The target is an HMA (heavy-metal-associated) domain-containing protein from an unclassified Maribacter. Its binding site combines part of a helix with neighbouring loops and presents two cysteines among aromatic and charged side chains. The binder is a 73-residue minibinder. All structures and all changes in binding described here are computational predictions, and none has been checked by experiment.

Target sequence: MSNSILRQDVVEKNTSIEHNQRTSTAIVGIDGMACQEGCADKIGLNLQNTPGVIAAEVSYEKKEALVKFNPEVVSIAELESVITSTKVKTYVYSINSITIKE

Starting binder sequence: GPPYTPEEEDAIIDILLKKLKRYERRHGRRLPGLTRREARRYFREYVRQNGPVEDEDDINMAVGYIVENYLRG

This is the structural model for those sequences.
Amino acid sequence: MSNSILRQDVVEKNTSIEHNQRTSTAIVGIDGMACQEGCADKIGLNLQNTPGVIAAEVSYEKKEALVKFNPEVVSIAELESVITSTKVKTYVYSINSITIKE
Amino acid sequence: GPPYTPEEEDAIIDILLKKLKRYERRHGRRLPGLTRREARRYFREYVRQNGPVEDEDDINMAVGYIVENYLRG
Repeated sequence: MSNSILRQDVVEKNTSIEHNQRTSTAIVGIDGMACQEGCADKIGLNLQNTPGVIAAEVSYEKKEALVKFNPEVVSIAELESVITSTKVKTYVYSINSITIKE
Repeated sequence: GPPYTPEEEDAIIDILLKKLKRYERRHGRRLPGLTRREARRYFREYVRQNGPVEDEDDINMAVGYIVENYLRG
């Protein structure tokens, strides 16, 4: 039995400590939603389908999105664009605030 | 004239009622007293204000309209 496999595992653990596994959370205030089912849920679906987004909840009642994402895969600007480019009928959405939690 | 034949409207109302039942399950909220007749009335109001539904996104907007008008009373 060779210790080379065990040594490689130990070396890889010691040298591969940092990996792009961090997540961030954005709380985004949204104007223009008229209901949960048509507006908020559509924005949520588009966010959830965006690569790098881990979870998204959009609330008509709170007028906000809570988005957990990997900042190495998707940027704040891209998240903003997903929200503002969502359209249903004549409804368009805009952002009134963004708060980032690391 | 109306934008839908009676058969078309009935099919849409069936879809709306299924989505409204899904809303109740998802949000833990009941819409007691919301009848098919009321759903049709609100749907017709939605179409008058917003035009005919053309896809599922539009149908979901109509569902949201019904919920909001029901909650307002």

On the target, Cys39, Asp41 and Lys42 are helical, while Ala34, Cys35, Gln36, Glu37, Gly38, Tyr60, Val88, Lys89 and Tyr91 lie in loops. In the starting model, the binder's third helix lays Met61 against the target's Cys35, Gly38, Cys39, Val88 and Tyr91. From the same helix, Asp57 and Asp58 form salt bridges with target Lys42 and Lys89, respectively, Val63 rests on target Glu37, and Glu68 on target Tyr60. The binder's first helix sets Tyr23 against target Glu37 and pairs Arg26 with target Asp41. Binder Asn50 and Pro52 make backbone hydrogen bonds to target Lys89. All replacements are in the binder. Each variant is made from, and compared with, the current lead, which at first is the starting design.

The first variant combines D57S and E68I in the third helix and is a far poorer predicted binder. It cannot be placed reliably on the target, so its new contacts are unknown. Serine lacks the charge that lets Asp57 pair with target Lys42, and isoleucine puts a branched, nonpolar group where Glu68 lies against target Tyr60. Either change could be responsible, and neither is kept.

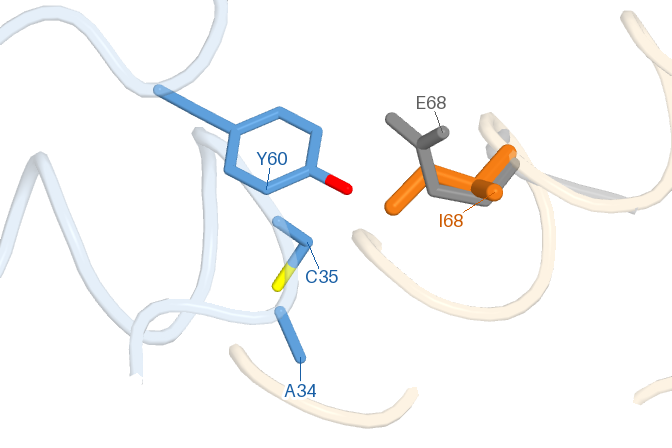
E68I near target Ala34, Cys35 and Tyr60, with the variant laid onto the earlier design's pose, the old side chain in gray, the new one in orange and target residues in blue. Here and below, any dashes link polar atoms that lie close in one sampled model; the discussion ignores those that don't recur across predictions.

With R26L in the first helix and G51E in the loop after the second, the modelled interaction gets weaker. Leu26 has no stable contact with the target, and the salt bridge to target Asp41 is gone. Glu51 makes a backbone hydrogen bond to target Lys89, which glycine only grazed, but binder Asn50 loses its own bond to that lysine. The loop thus appears to trade one hydrogen bond for another, leaving the lost charge pair uncompensated. The lead is unchanged.

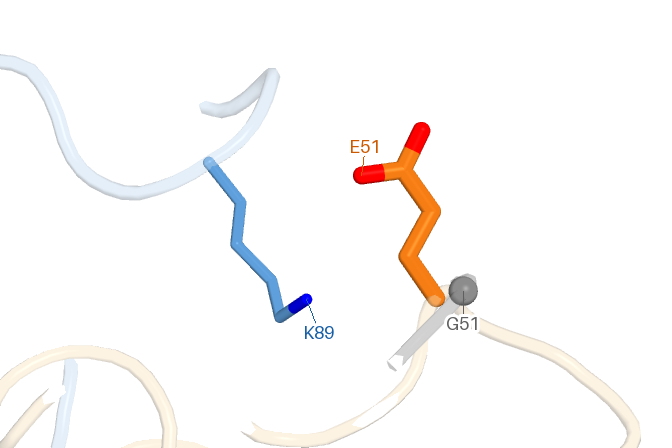
G51E beside target Lys89.

A variant carrying V53D and D57E is predicted to bind much more weakly and is discarded. Its position on the target is uncertain. Binder Val53 is a loop residue with no lasting target contact, and aspartate there adds charge to an already acidic stretch. Glu57 retains the charge that attracts target Lys42 but carries it one methylene farther out. Repulsion within the binder or a misplaced carboxylate could each explain the result.

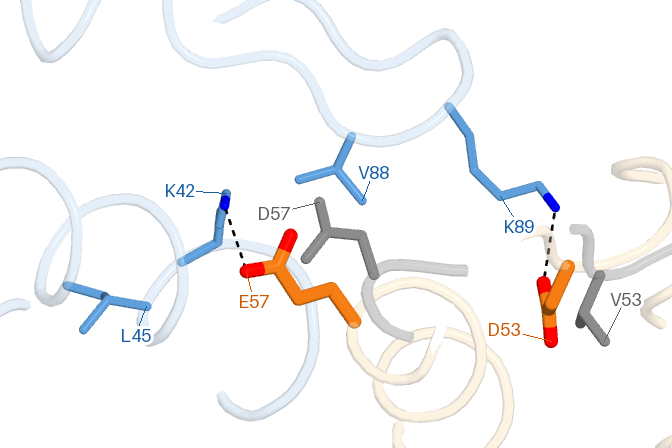
D57E and V53D with target Lys42, Leu45, Val88 and Lys89.

The single replacement Y46A, in the second helix, gives a better predicted binder. Tyr46 only brushes target Lys89, and alanine makes no persistent contact at all. The new contacts appear about one helical turn away, where binder Asn50 now lies against target Tyr91 and hydrogen-bonds to it. Removing a bulky ring that contributes little may let this end of the helix settle closer to the target. This variant becomes the current lead.

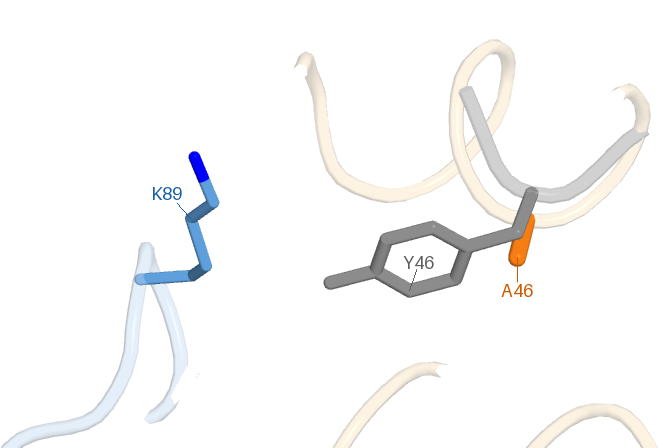
Y46A beside target Lys89.

When M61F is introduced in the third helix, the modelled interaction gets much weaker. Phenylalanine touches the same target residues as methionine (Cys35, Gly38, Cys39, Val88 and Tyr91) and also reaches Lys89, but binder Val63 comes away from target Glu37. A flexible methionine can follow the shape of this largely nonpolar patch, whereas a broad, rigid ring probably shifts the helix. Touching more of the target need not mean fitting it better. Met61 stays.

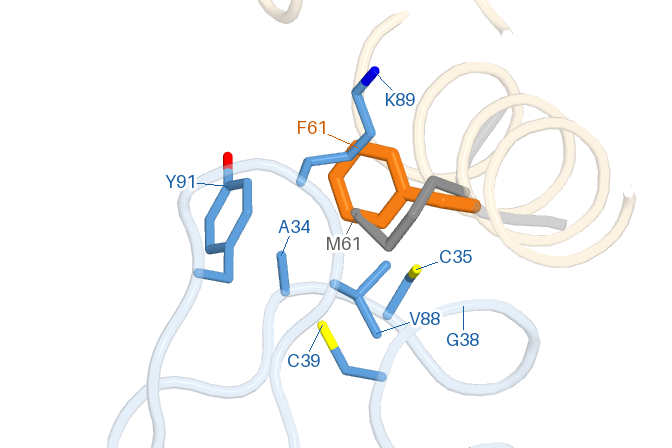
M61F among target Ala34, Cys35, Gly38, Cys39, Val88, Lys89 and Tyr91.

Pairing D58E with V63T, both in the third helix, yields a much poorer predicted binder. Glu58 still lies against target Lys89 but no longer forms the salt bridge, suggesting that the longer side chain puts its charge in the wrong place. Thr63 maintains the contact with target Glu37, although a hydroxyl now stands in for one of valine's methyl groups. The broken salt bridge is the more visible change, but the two effects cannot be separated. Both replacements are dropped.

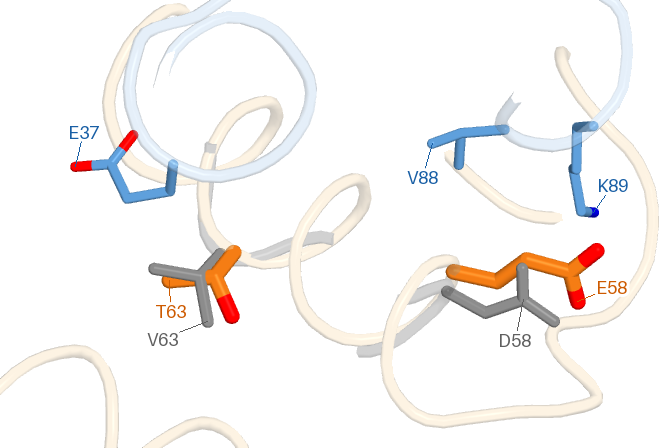
D58E and V63T with target Glu37, Val88 and Lys89.

With D58Q alone, the binder is predicted to bind far more weakly. No dependable arrangement of the complex emerges. Glutamine is neutral and longer than aspartate, so it cannot form the salt bridge with target Lys89 and may also crowd that residue. This variant does not distinguish charge from length, and the lead keeps Asp58.

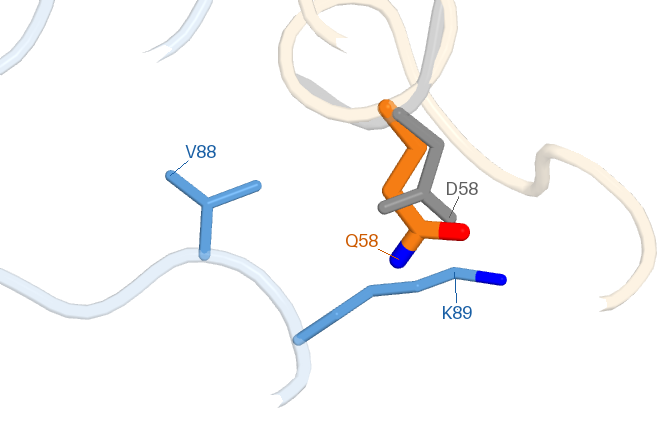
D58Q next to target Val88 and Lys89.

For D58K together with E68K, the modelled interaction gets far weaker. Here too the binding geometry is unresolved. Binder Lys58 would face target Lys89, presumably turning attraction into repulsion, while binder Lys68 reverses the charge beside target Tyr60. The first is the more obvious chemical conflict, though the second may contribute. The variant is set aside.

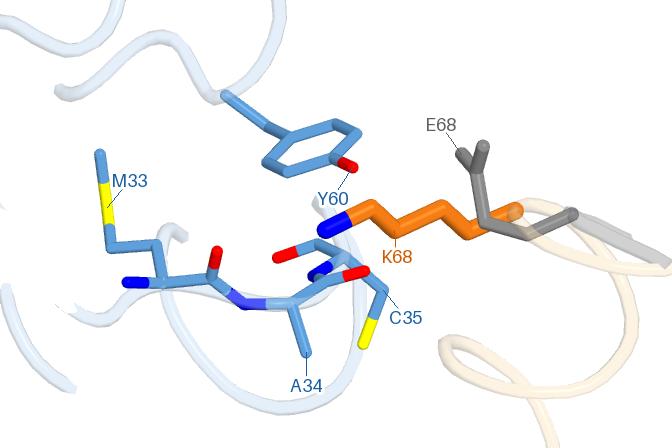
E68K near target Met33, Ala34, Cys35 and Tyr60, with the variant laid onto the earlier design's pose.

E68L, on its own, makes a poorer predicted binder. Leucine preserves the contact with target Tyr60 and adds one with target Cys35, as might suit a nonpolar side chain. Elsewhere, however, binder Arg26 loses its salt bridge to target Asp41. A small shift of the whole binder may cost more than the local packing gains, so Glu68 is retained.

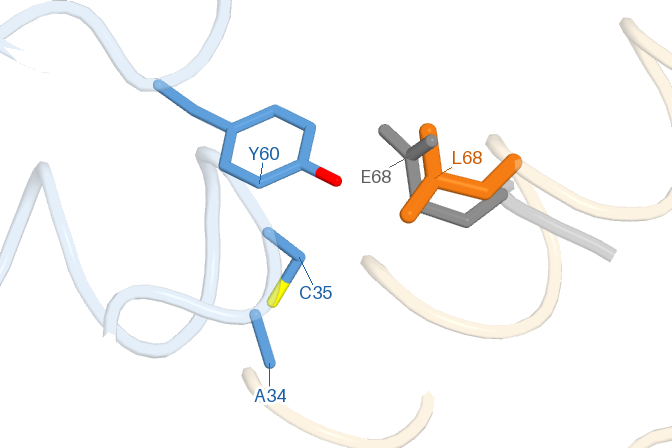
E68L with target Ala34, Cys35 and Tyr60.

The variant bearing Y23V in the first helix and D58N in the third is predicted to bind more tightly. Val23 rests on target Glu37 as tyrosine did, with much less bulk. Asn58 stays against target Lys89 but gives up the salt bridge. The contacts do not explain the improvement, and neither replacement can be credited alone. Asparagine is close to aspartate in size, so its acceptance here, set against the result with glutamine, suggests that position 58 needs a short side chain more than it needs a charge. Both replacements enter the current lead.

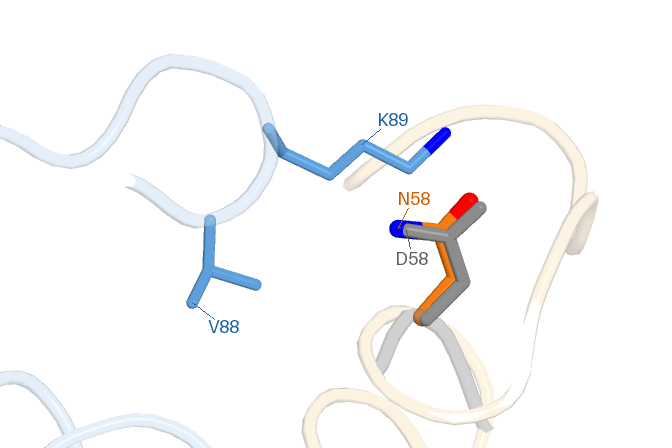
D58N next to target Val88 and Lys89.

After the loop replacement G51P, the modelled interaction gets much weaker. The binder no longer adopts a well-defined position on the target. Gly51 itself scarcely meets target Lys89, but it directly precedes binder Pro52, whose backbone hydrogen-bonds to that lysine. Glycine permits backbone angles that other residues resist, and consecutive prolines probably force the loop into another shape. The glycine is kept.

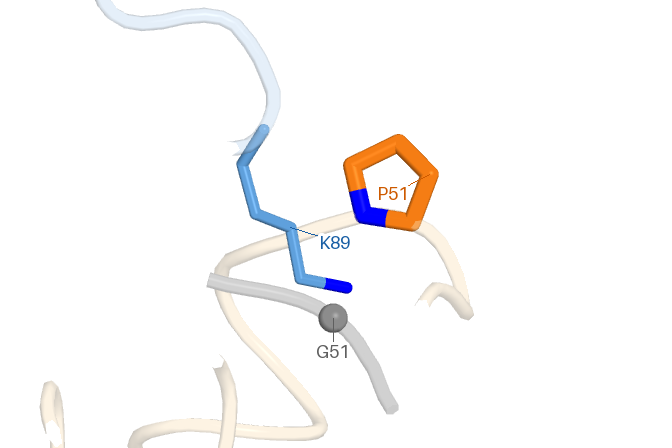
G51P near target Lys89, with the variant laid onto the earlier design's pose.

Combining V23W with M61F produces a far poorer predicted binder, which is not taken forward. Its contacts cannot be assigned with confidence. Tryptophan puts a very large ring where binder Val23 meets target Glu37, and phenylalanine again displaces methionine from the patch around the target's cysteines. Because M61F was already strongly unfavorable alone, this result says little about tryptophan at position 23.

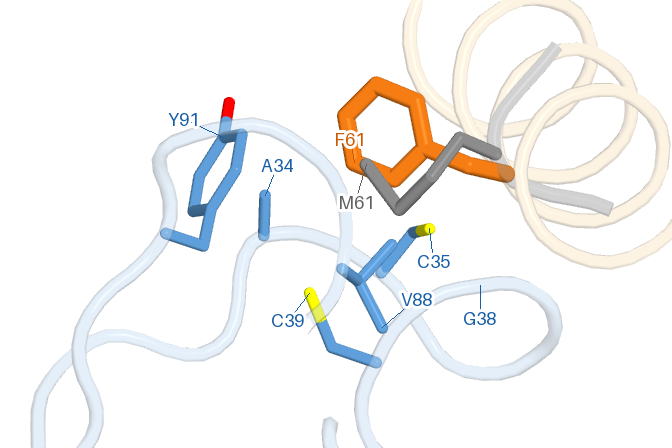
M61F among target Ala34, Cys35, Gly38, Cys39, Val88 and Tyr91.

With P52K in the loop and N60R in the third helix, the design is predicted to bind much more weakly. The model gives no trustworthy placement. Binder Pro52 may hold the loop in shape for its backbone bond to target Lys89, whereas lysine adds flexibility and a like charge. Binder Asn60 only skims target Glu37 and Gly38, and although arginine could in principle pair with the glutamate, it may be too large for the space. Neither replacement is adopted.

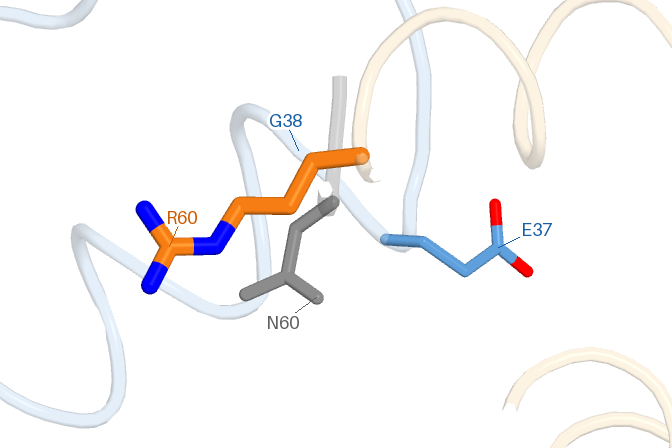
N60R near target Glu37 and Gly38, with the variant laid onto the earlier design's pose.

R26L and V63A together give a much poorer predicted binder. How this variant would sit on the target is unclear. Leucine cannot reproduce the salt bridge from binder Arg26 to target Asp41, and alanine offers less surface than binder Val63 to target Glu37. Weakening the hold of the first and third helices on the same stretch of target may account for the large decline. The lead stands.

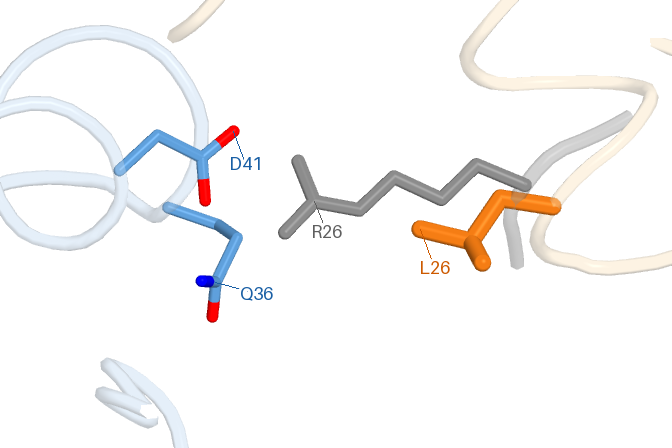
R26L near target Gln36 and Asp41, with the variant laid onto the earlier design's pose.

On introducing R29T and N58D, the modelled interaction gets stronger. Binder position 29 lies in a loop and has no sustained target contact as either arginine or threonine. The return to Asp58 keeps the packing against target Lys89 and restores the salt bridge. That charge pair is the likeliest source of the gain, although an indirect effect of Thr29 cannot be excluded. The current lead takes both replacements.

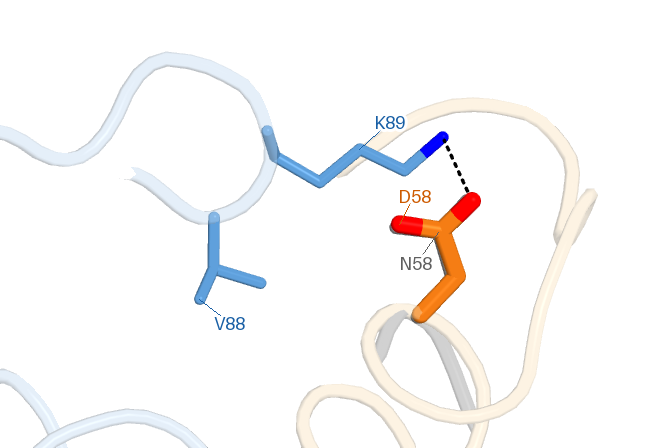
N58D next to target Val88 and Lys89.

The first-helix replacement R26E is predicted to bind more weakly. The salt bridge to target Asp41 disappears, and Glu26 finds no stable partner on the target, as expected for an acid brought near another acid. Together with the leucine variants, this suggests that the position benefits from a long, positively charged side chain. Arg26 is retained.

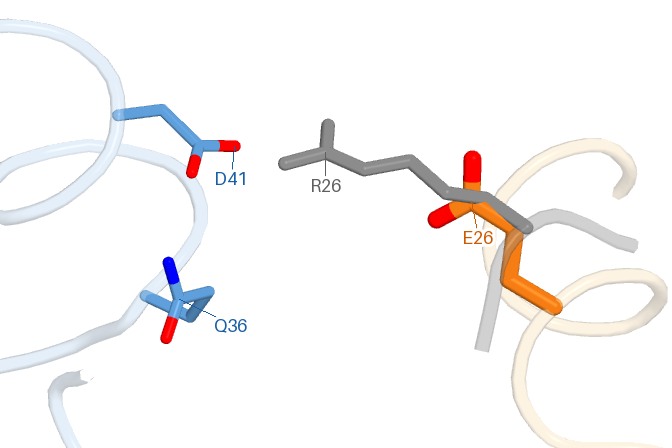
R26E near target Gln36 and Asp41.

The best design overall is the lead carrying Y23V, R29T and Y46A, with position 58 back at its original aspartate. It is a far better predicted binder than the starting design, and its interface is modelled with confidence. Compared with the start, binder Asn50 engages target Tyr91 instead of Lys89, and binder Glu68 touches target Cys35 as well as Tyr60.

Final binder sequence: GPPYTPEEEDAIIDILLKKLKRVERRHGTRLPGLTRREARRYFREAVRQNGPVEDEDDINMAVGYIVENYLRG

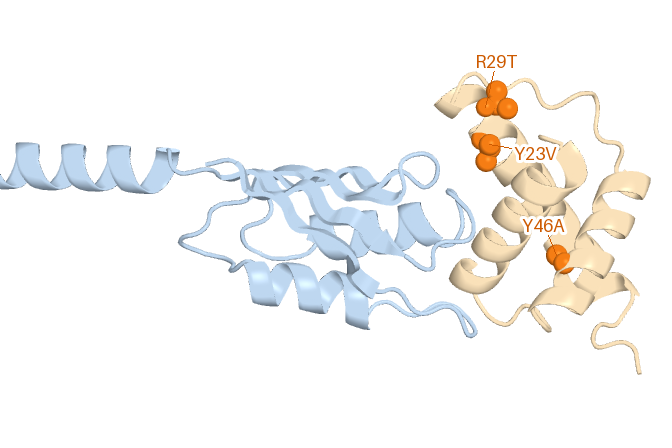
The whole final complex, with the target in pale blue, the binder in pale orange and the side chains that differ from the start as orange spheres.

For this target, the predictions favor a flexible, nonpolar methionine at binder position 61, lying across the target's Cys35, Gly38, Cys39, Val88 and Tyr91. Around it they favor complementary charges, with binder Arg26 facing target Asp41, Asp57 facing target Lys42 and Asp58 facing target Lys89. Position 58 appears to need a short side chain, preferably aspartate, though asparagine is tolerated alongside Val23. The preferred design also sets compact valines at 23 and 63 against target Glu37 and keeps Glu68 by target Tyr60. A small residue at binder position 46 seems to let Asn50 reach target Tyr91, while Gly51 and Pro52 support the backbone contact with target Lys89. The predictions argue against phenylalanine at 61, proline at 51, leucine at 68, longer side chains at 58 and loss of the positive charge at 26. Replacements at 52, 53, 57, 60 and 63 appear only in unfavorable pairs, so their individual costs remain uncertain.